Tuning a Minibinder Against an ORF6C Domain-Containing Protein

The target is an ORF6C domain-containing protein, or possibly one domain of it: MTHEVVTIQPNELTQEDILIQVLQTQKELKQNQEVLAGDVDYLKNEQPVNPSICLELENLRKVKVIKALGGKDSQAYKDRSFAGKVFRQAAKDFKEFFRIPRYDLLKKKDEEKAFTYWDSWEPSHNTKMEIKELNKVKPA

The starting binder is a helical miniprotein of 82 residues: SMYVEEIKEVLEDLSEVLAFVELAEHYIGQIKSLARKLGISDERIEEMIRELRDVVKLYNKTGDLREARRLLKEIYEKYVLN

In silico complex, binder last:
Amino acid sequence: MTHEVVTIQPNELTQEDILIQVLQTQKELKQNQEVLAGDVDYLKNEQPVNPSICLELENLRKVKVIKALGGKDSQAYKDRSFAGKVFRQAAKDFKEFFRIPRYDLLKKKDEEKAFTYWDSWEPSHNTKMEIKELNKVKPA
Amino acid sequence: SMYVEEIKEVLEDLSEVLAFVELAEHYIGQIKSLARKLGISDERIEEMIRELRDVVKLYNKTGDLREARRLLKEIYEKYVLN
């Protein structure tokens, strides 16, 4: 078996070019993966909350409005037309704060803020005065 | 007639309180009264009320407001406009 001196062939220049292409491709793939991950996060956060979250938020509205009316035994609560007005006012305030035409269009990115929103929500000053006046009347 | 417009308004009010069954029943009662004034037969009114209650139940099971509002619109078209 004869040993030949290995000459540098054009393959070495081609092999170096292939290595550069592989490294550049890997860099591009990493950059594309980062962009896709960002786009996926953006799309997820722009999606509406799931329906179970909407029901939880409506239960928070219910608790807050009932408390503001003076509880389930209050005259303001027993006045169904008035109570309905306050429930709808709370829904309107929520929709206006989040700038949505329906509460089920709340974006996932706003979910935590929506839960916190109800902590500080209260009816208007005029509505509070109406509640107070209604609750002065005792059942016979 | 003005009763048709009043029913439409009460259906919108109902759509804002579907998660609160006692209040939803109050608005359903208003729709029943208005439908009677509109001259809808007692048989059709009972059918309409049953369908309205089914929408309330479906909403409280699923949380799907879009579907609930679509069904309320269908009930309005079926019983009030036709």

The site is mostly helical and rich in positive charge. Target Ala83, Gly84 and Phe87 offer a nonpolar patch amid basic residues such as target Lys62, Arg80, Arg88 and Lys95. The site also takes in a helical stretch from target Pro51 to Asn59 and a loop from target Arg102 to Asp104.

At the start, binder Phe20 and Leu23 rest against target Phe87, while binder Asp13 and Glu16 form salt bridges with target Arg88 and Lys95, respectively. All structures and outcomes here are computed predictions, not laboratory measurements.

Each design modifies the template, meaning the best design so far. Residues belong to the binder unless marked as the target's.

Problem: Does V21P, in helix 2, leave the binder binding better or worse than the template?

Solution: Better, by prediction, and this design becomes the template. Neither valine nor proline keeps a steady contact with the target, but Leu23 now reaches target Ala83. Proline restricts the backbone and often suits the start of a helix, so it may help position its neighbours.

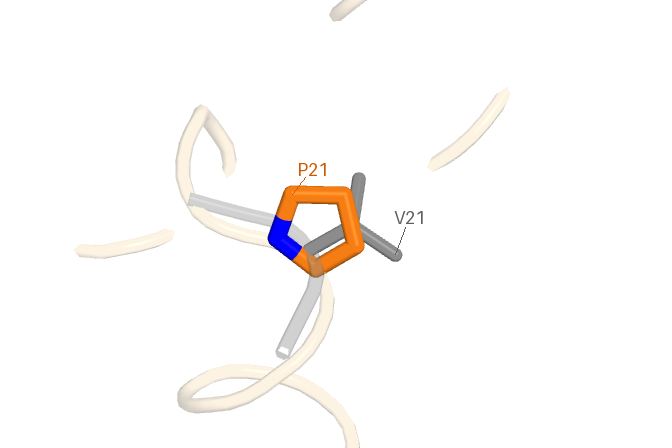
V21P, with the old side chain gray and the new one orange; target residues, blue in close-ups, are too distant to appear. Each close-up shows one of several predicted models, with close polar atoms joined by dashes; a bond that most other predictions lack is treated as absent in the text.

Problem: Do H26Q in helix 2 and G63F in a loop weaken or strengthen the binder's grip?

Solution: They greatly weaken the predicted grip. In the template, His26 lies against target Arg80, and Gly63 grazes target Pro51, Cys54 and Leu55. The variant cannot be placed reliably. A ring replacing glycine may crowd the interface, though the two effects cannot be separated.

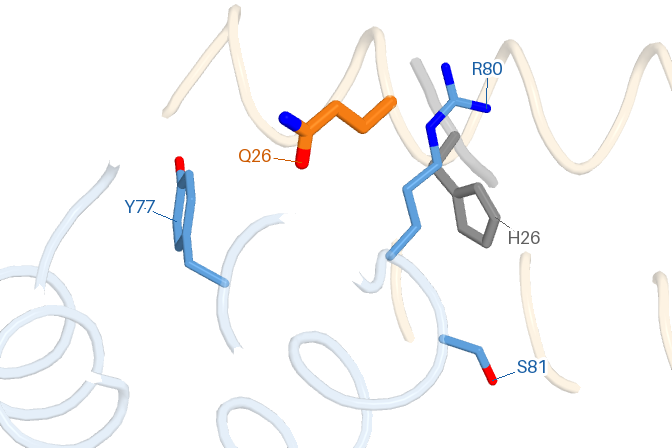
H26Q beside target Tyr77, Arg80 and Ser81.

Problem: If the template acquires V17A in helix 1, F20M in the following loop and R69A in helix 4, which way does binding move?

Solution: Far downward, the prediction says. Met20 keeps target Lys62 and Phe87 but trades target Glu58 and Arg61 for Ile66 and Tyr77. The alanines give up Val17's light touch on target Phe87 and Arg88, and Arg69's contact with target Arg102. Reduced packing may explain the drop.

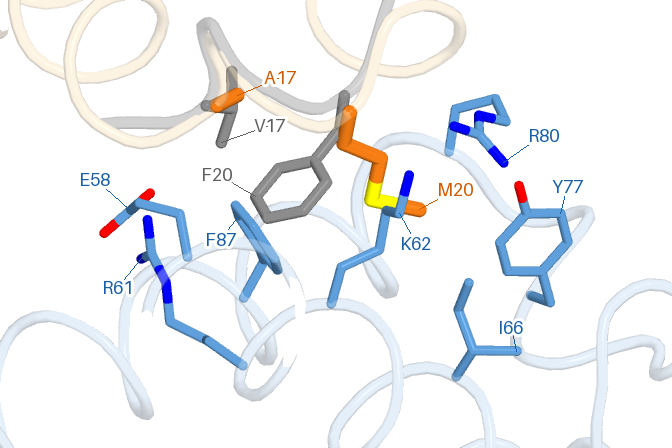
F20M and V17A, with target residues including Lys62, Ile66, Tyr77 and Phe87.

Problem: Does a design with F20D, L23E in helix 2 and T62L in helix 3 bind more tightly than the template?

Solution: No, it is predicted to bind far less tightly. No dependable pose emerges. Phe20 and Leu23 both cover target Phe87 in the template, so making both acidic plausibly disrupts the nonpolar contact, although no single substitution can be blamed.

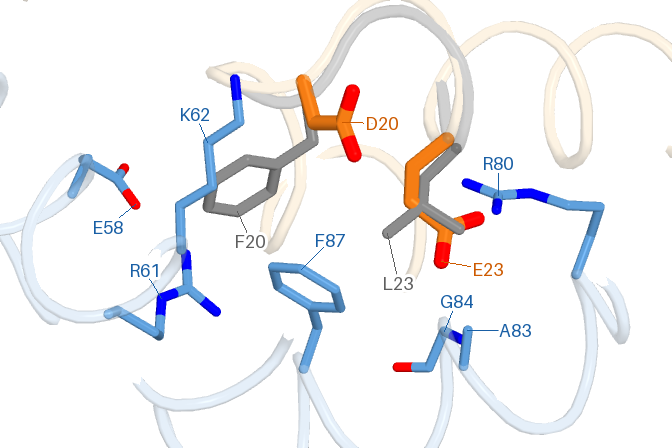
L23E and F20D laid onto the template's pose, near target Lys62, Ala83, Gly84 and Phe87.

Problem: Evaluate how E16Y, in helix 1, affects the binder.

Solution: It is expected to underperform the template badly. Tyrosine keeps the backbone hydrogen bond to target Arg61 and lies along target Arg88, Ala91 and Lys92, but the salt bridge to target Lys95 becomes a hydrogen bond. Asp13 and Leu23 also lose packing. Charge seems to matter more here than added surface.

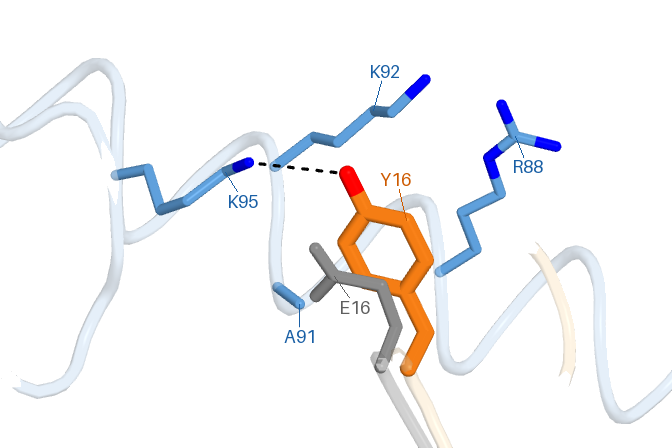
E16Y with target Arg88, Ala91, Lys92 and Lys95.

Problem: Is binding better or worse with E16R, E22V in helix 2 and R66D in helix 4?

Solution: Far worse, by prediction, with no trustworthy pose. The substitutions remove the glutamates that pair with target Lys95 and hydrogen-bond to target Tyr77. Arg16 would also bring positive charge toward target Arg88 and Lys95, so repulsion may contribute.

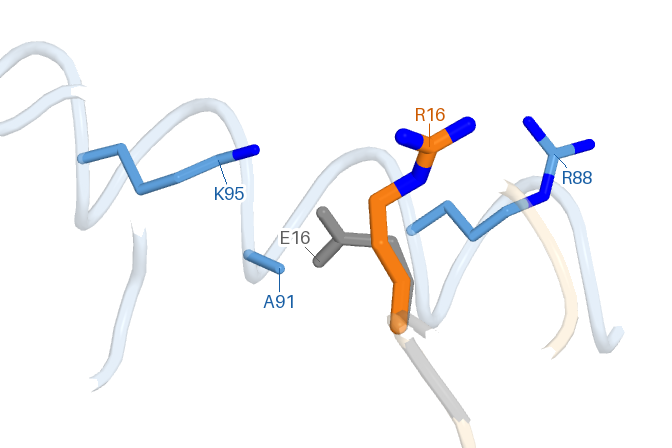
E16R laid onto the template's pose, beside target Arg88, Ala91 and Lys95.

Problem: Does L23D alone weaken or strengthen the grip?

Solution: It sharply weakens the modelled grip, and the binder's placement becomes uncertain. Leu23 nestles against target Arg80, Ala83, Gly84 and Phe87. Burying a carboxylate on this largely nonpolar patch probably costs too much lost hydration, which could also explain the earlier design containing L23E.

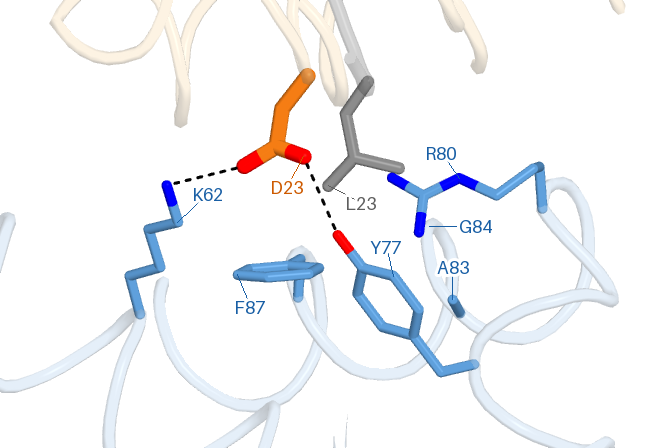
L23D with target residues including Arg80, Ala83, Gly84 and Phe87.

Problem: Suppose the template acquires T62Y, D64L and L65H, in and around the loop between helices 3 and 4. Where does binding go?

Solution: Steeply downward, as computed. Tyr62, like threonine, only brushes target Pro51 and Leu55. Leu64 makes firmer contact with target Pro51, His65 stays against target Asp104, and Arg66 gains a backbone hydrogen bond to that aspartate. These contacts do not explain the loss.

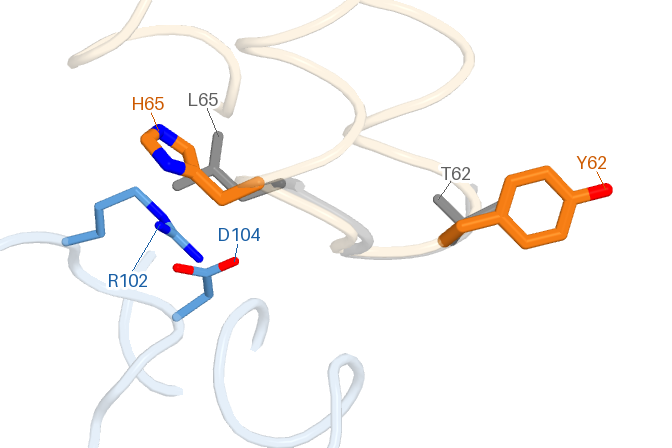
L65H and T62Y with target Arg102 and Asp104.

Problem: Does the design combining T62Y and R69Y bind more tightly than the template?

Solution: No, less tightly in the prediction. Tyr69 keeps arginine's contact with target Arg102 without the like charge, while Tyr62 loses threonine's faint touch on target Leu55. Relieving an apparent repulsion does not pay in this pairing, for reasons the contacts leave unclear.

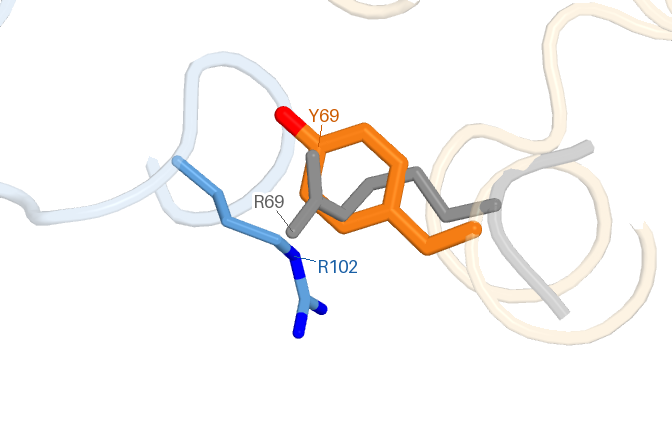
R69Y beside target Arg102.

Problem: Evaluate E16A and L23F together with N60Y in helix 3.

Solution: This design is predicted to fall far short of the template, and it finds no convincing pose. Alanine cannot form Glu16's salt bridge, and phenylalanine may be too bulky for Leu23's place against target Gly84. Asn60 only skims target Leu55 in the template, but its replacement could also contribute.

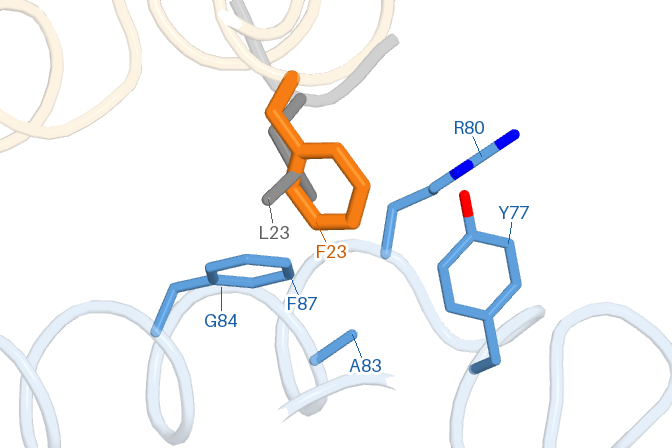
L23F with target Tyr77, Arg80, Ala83, Gly84 and Phe87.

Problem: Does G63V leave binding better or worse?

Solution: Far worse, as modelled. Valine presses on target Pro51, which glycine merely grazes, while Tyr59 loses contact with target Leu55 and Leu23 with target Gly84. The loop may need glycine's small size or its unusual backbone freedom.

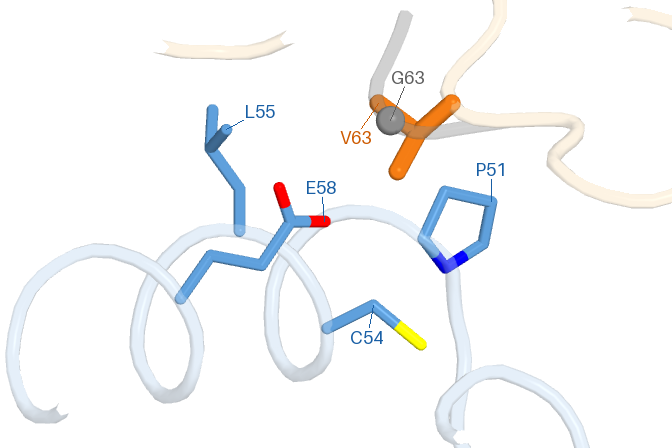
G63V with target Pro51, Cys54, Leu55 and Glu58.

Problem: Do A19T in the first loop, L23M and R69F weaken or strengthen the grip?

Solution: They weaken the predicted grip. Thr19 and Phe69 keep their predecessors' partners, target Glu58 and Arg102. Met23 loses target Gly84, and both Glu16's packing and Tyr27's hydrogen bond with target Arg88 disappear. These losses may outweigh gains such as Val17 settling on target Phe87.

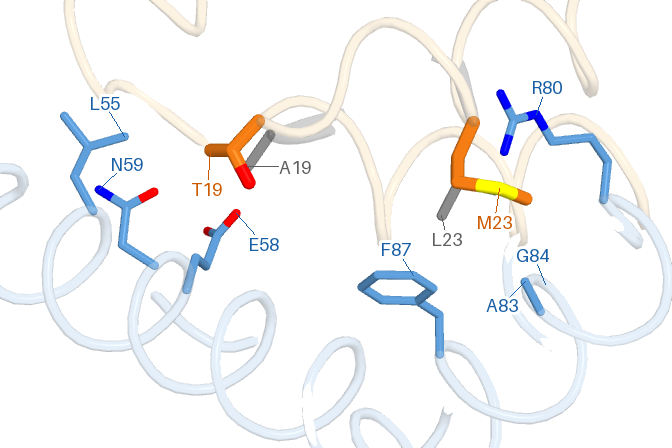
L23M and A19T, with target residues including Glu58, Ala83, Gly84 and Phe87.

Problem: If the template takes on T62W and G63Q, which way does binding move?

Solution: Far downward, by prediction, leaving no reliable pose. Two small residues that lightly touch target Pro51 and Leu55 become much larger. The result fits a need for glycine at position 63, though tryptophan may add crowding of its own.

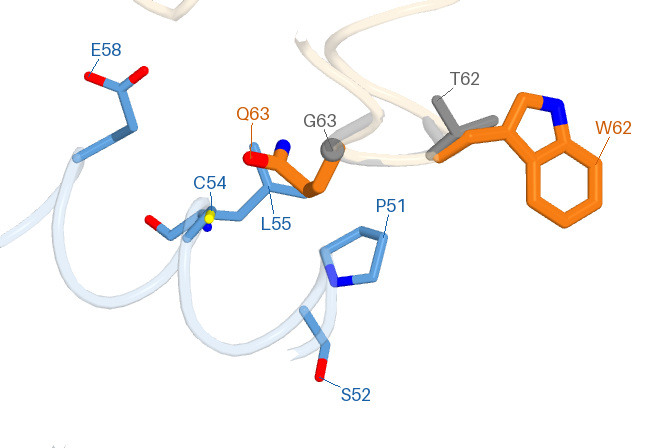
G63Q and T62W laid onto the template's pose, near target Pro51, Cys54 and Leu55.

Problem: Does a design with F20W, E22V and L65H bind more tightly?

Solution: No, its computed binding is far weaker, and its placement is unresolved. Tryptophan may not fit Phe20's space among target Glu58, Arg61, Lys62 and Phe87, and valine cannot reproduce Glu22's hydrogen bond to target Tyr77. The effect of replacing Leu65, beside target Asp104, cannot be separated out.

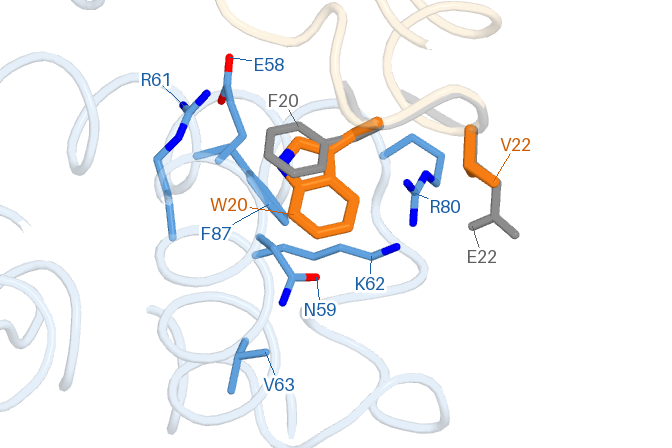
F20W and E22V laid onto the template's pose, near target Glu58, Lys62, Arg80 and Phe87.

Problem: Evaluate N60W against the template.

Solution: It is expected to underperform. Tryptophan, like asparagine, hardly reaches target Leu55, and Leu23 loses contact with target Arg80. The large ring buys no new packing, though the cause of the decline is uncertain.

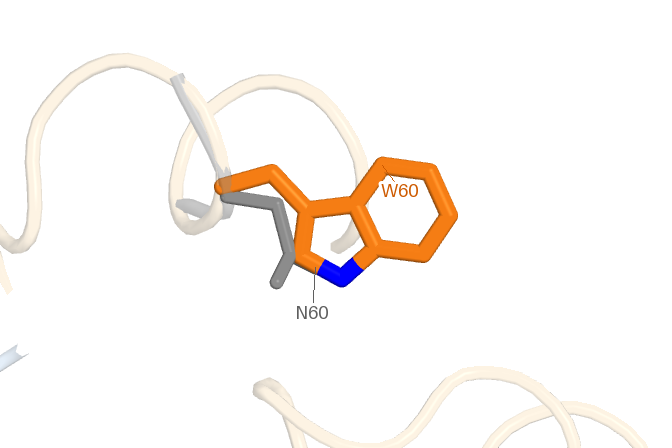
N60W, with no target residue near enough to draw.

Problem: Is binding better or worse with L65Y, in helix 4?

Solution: Neither; predicted binding is about equal, and the template stays. Tyrosine rests on target Asp104 as leucine does. Arg69 stops packing against target Arg102 at no evident cost, suggesting some tolerance at this edge.

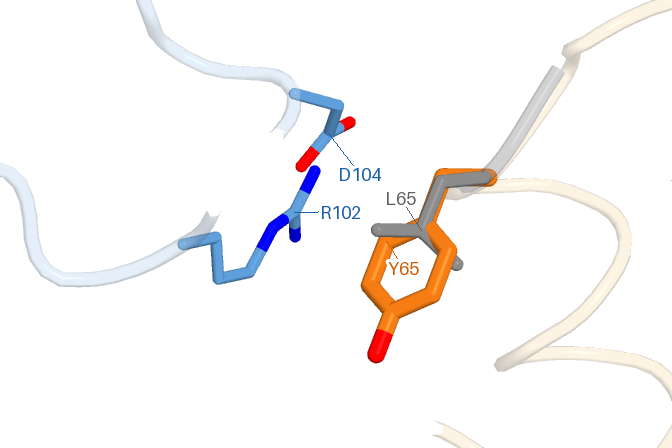
L65Y with target Arg102 and Asp104.

Problem: Do A19V, L23V and R66K weaken or strengthen the grip?

Solution: They strengthen the predicted grip, and all three enter the template. Val19 keeps alanine's contact with target Glu58, adds target Asn59 and Phe87, and makes a backbone hydrogen bond to target Lys62. Val23 sits more lightly on leucine's patch, and Lys66 avoids arginine's close like-charge approach to target Arg102.

Elsewhere, Ser15 gains a backbone hydrogen bond to target Tyr103 and Val17 meets target Phe87, while Glu22 and Tyr59 lose hydrogen bonds. Fuller loop packing and reduced repulsion may both help, but no substitution is tested alone.

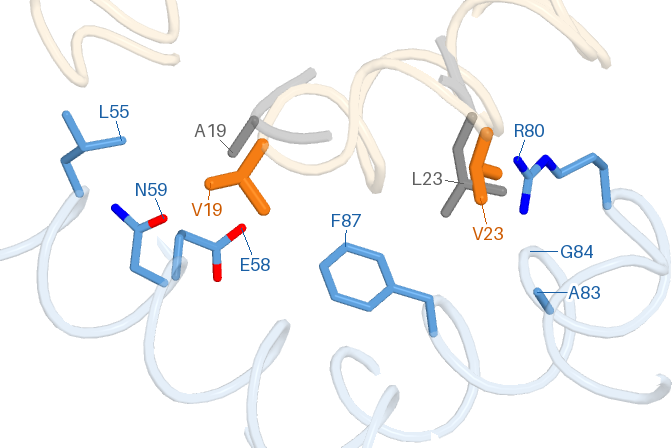
A19V and L23V, with target residues including Glu58, Asn59, Gly84 and Phe87.

Problem: Suppose this template acquires V17I, L65I and K66Q. Where does binding go?

Solution: Far downward, as modelled, and the pose shifts. Ile17 leaves valine's place on target Phe87, Ile65 loses leucine's hold on target Tyr103 and Asp104, and Gln66 has no lasting contact. Ser15's hydrogen bond also goes. A new salt bridge from Glu22 to target Lys72 apparently cannot make up for releasing the target's loop.

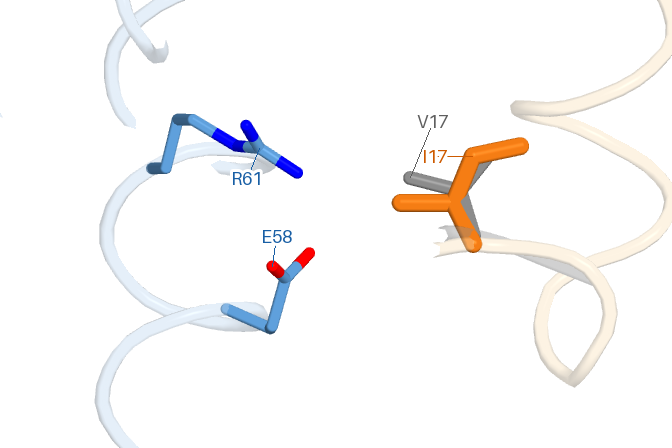
V17I, with the template laid onto the new pose, beside target Glu58 and Arg61.

Problem: Does a design with the loop substitutions F20D and I40V bind more tightly than the template?

Solution: Yes, more tightly by prediction, and both are kept. Asp20 retains phenylalanine's contacts with target Lys62, Tyr77 and Phe87, loses target Ile66, and adds a hydrogen bond to target Tyr77. Glu22 gains a salt bridge with target Arg80, and Val23 reaches target Phe87. Position 40 has no steady target contact before or after, although an indirect effect remains possible.

F20D also appears in the earlier, poorly performing design with L23E and T62L. Here Val19 and Val23 cover target Phe87, which may free position 20 for a polar role in basic surroundings.

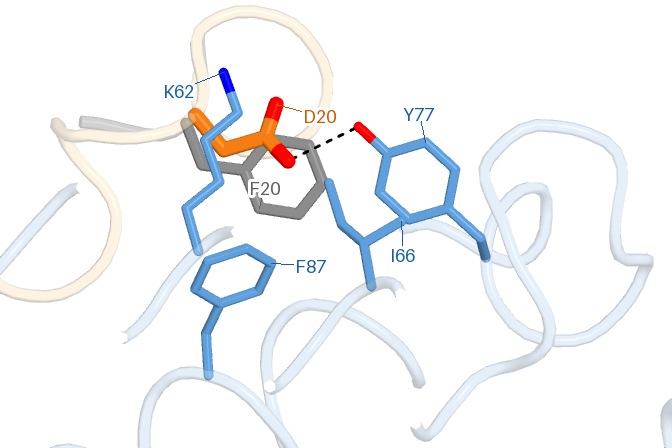
F20D with target Lys62, Ile66, Tyr77 and Phe87.

This design is the best overall. It carries A19V, F20D, V21P, L23V, I40V and R66K, has a confidently modelled interface, and is predicted to bind far better than the start.

Its sequence is: SMYVEEIKEVLEDLSEVLVDPEVAEHYIGQIKSLARKLGVSDERIEEMIRELRDVVKLYNKTGDLKEARRLLKEIYEKYVLN

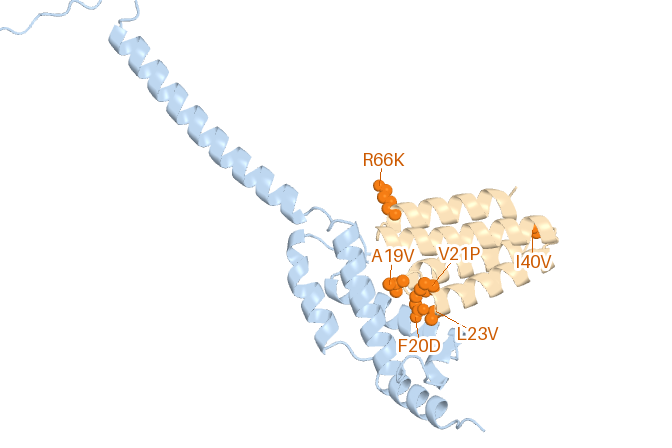
The final complex, with the target pale blue, the binder pale orange and side chains that differ from the start as orange spheres.

For this target, the predictions favor compact nonpolar side chains around target Phe87, supplied by Val17, Val19 and Val23, with proline at position 21 starting helix 2. Around that centre they favor acids with specific partners: Asp13 with target Arg88, Glu16 with target Lys95, Glu22 with target Arg80 and, alongside the valines, Asp20 with target Tyr77. His26 and Tyr27 extend the interface along target Arg80 to Arg88, Tyr59 holds target Glu58, and Ser15 and Leu65 engage the target's loop at Tyr103. Tyrosine also serves at position 65 in an earlier template.

The predictions argue most clearly against putting an acid at position 23, removing the negative charge at position 16, or replacing Gly63. Designs with bulkier residues at positions 60 or 62, or without Arg69, also fare worse, although most of that evidence comes from combined substitutions.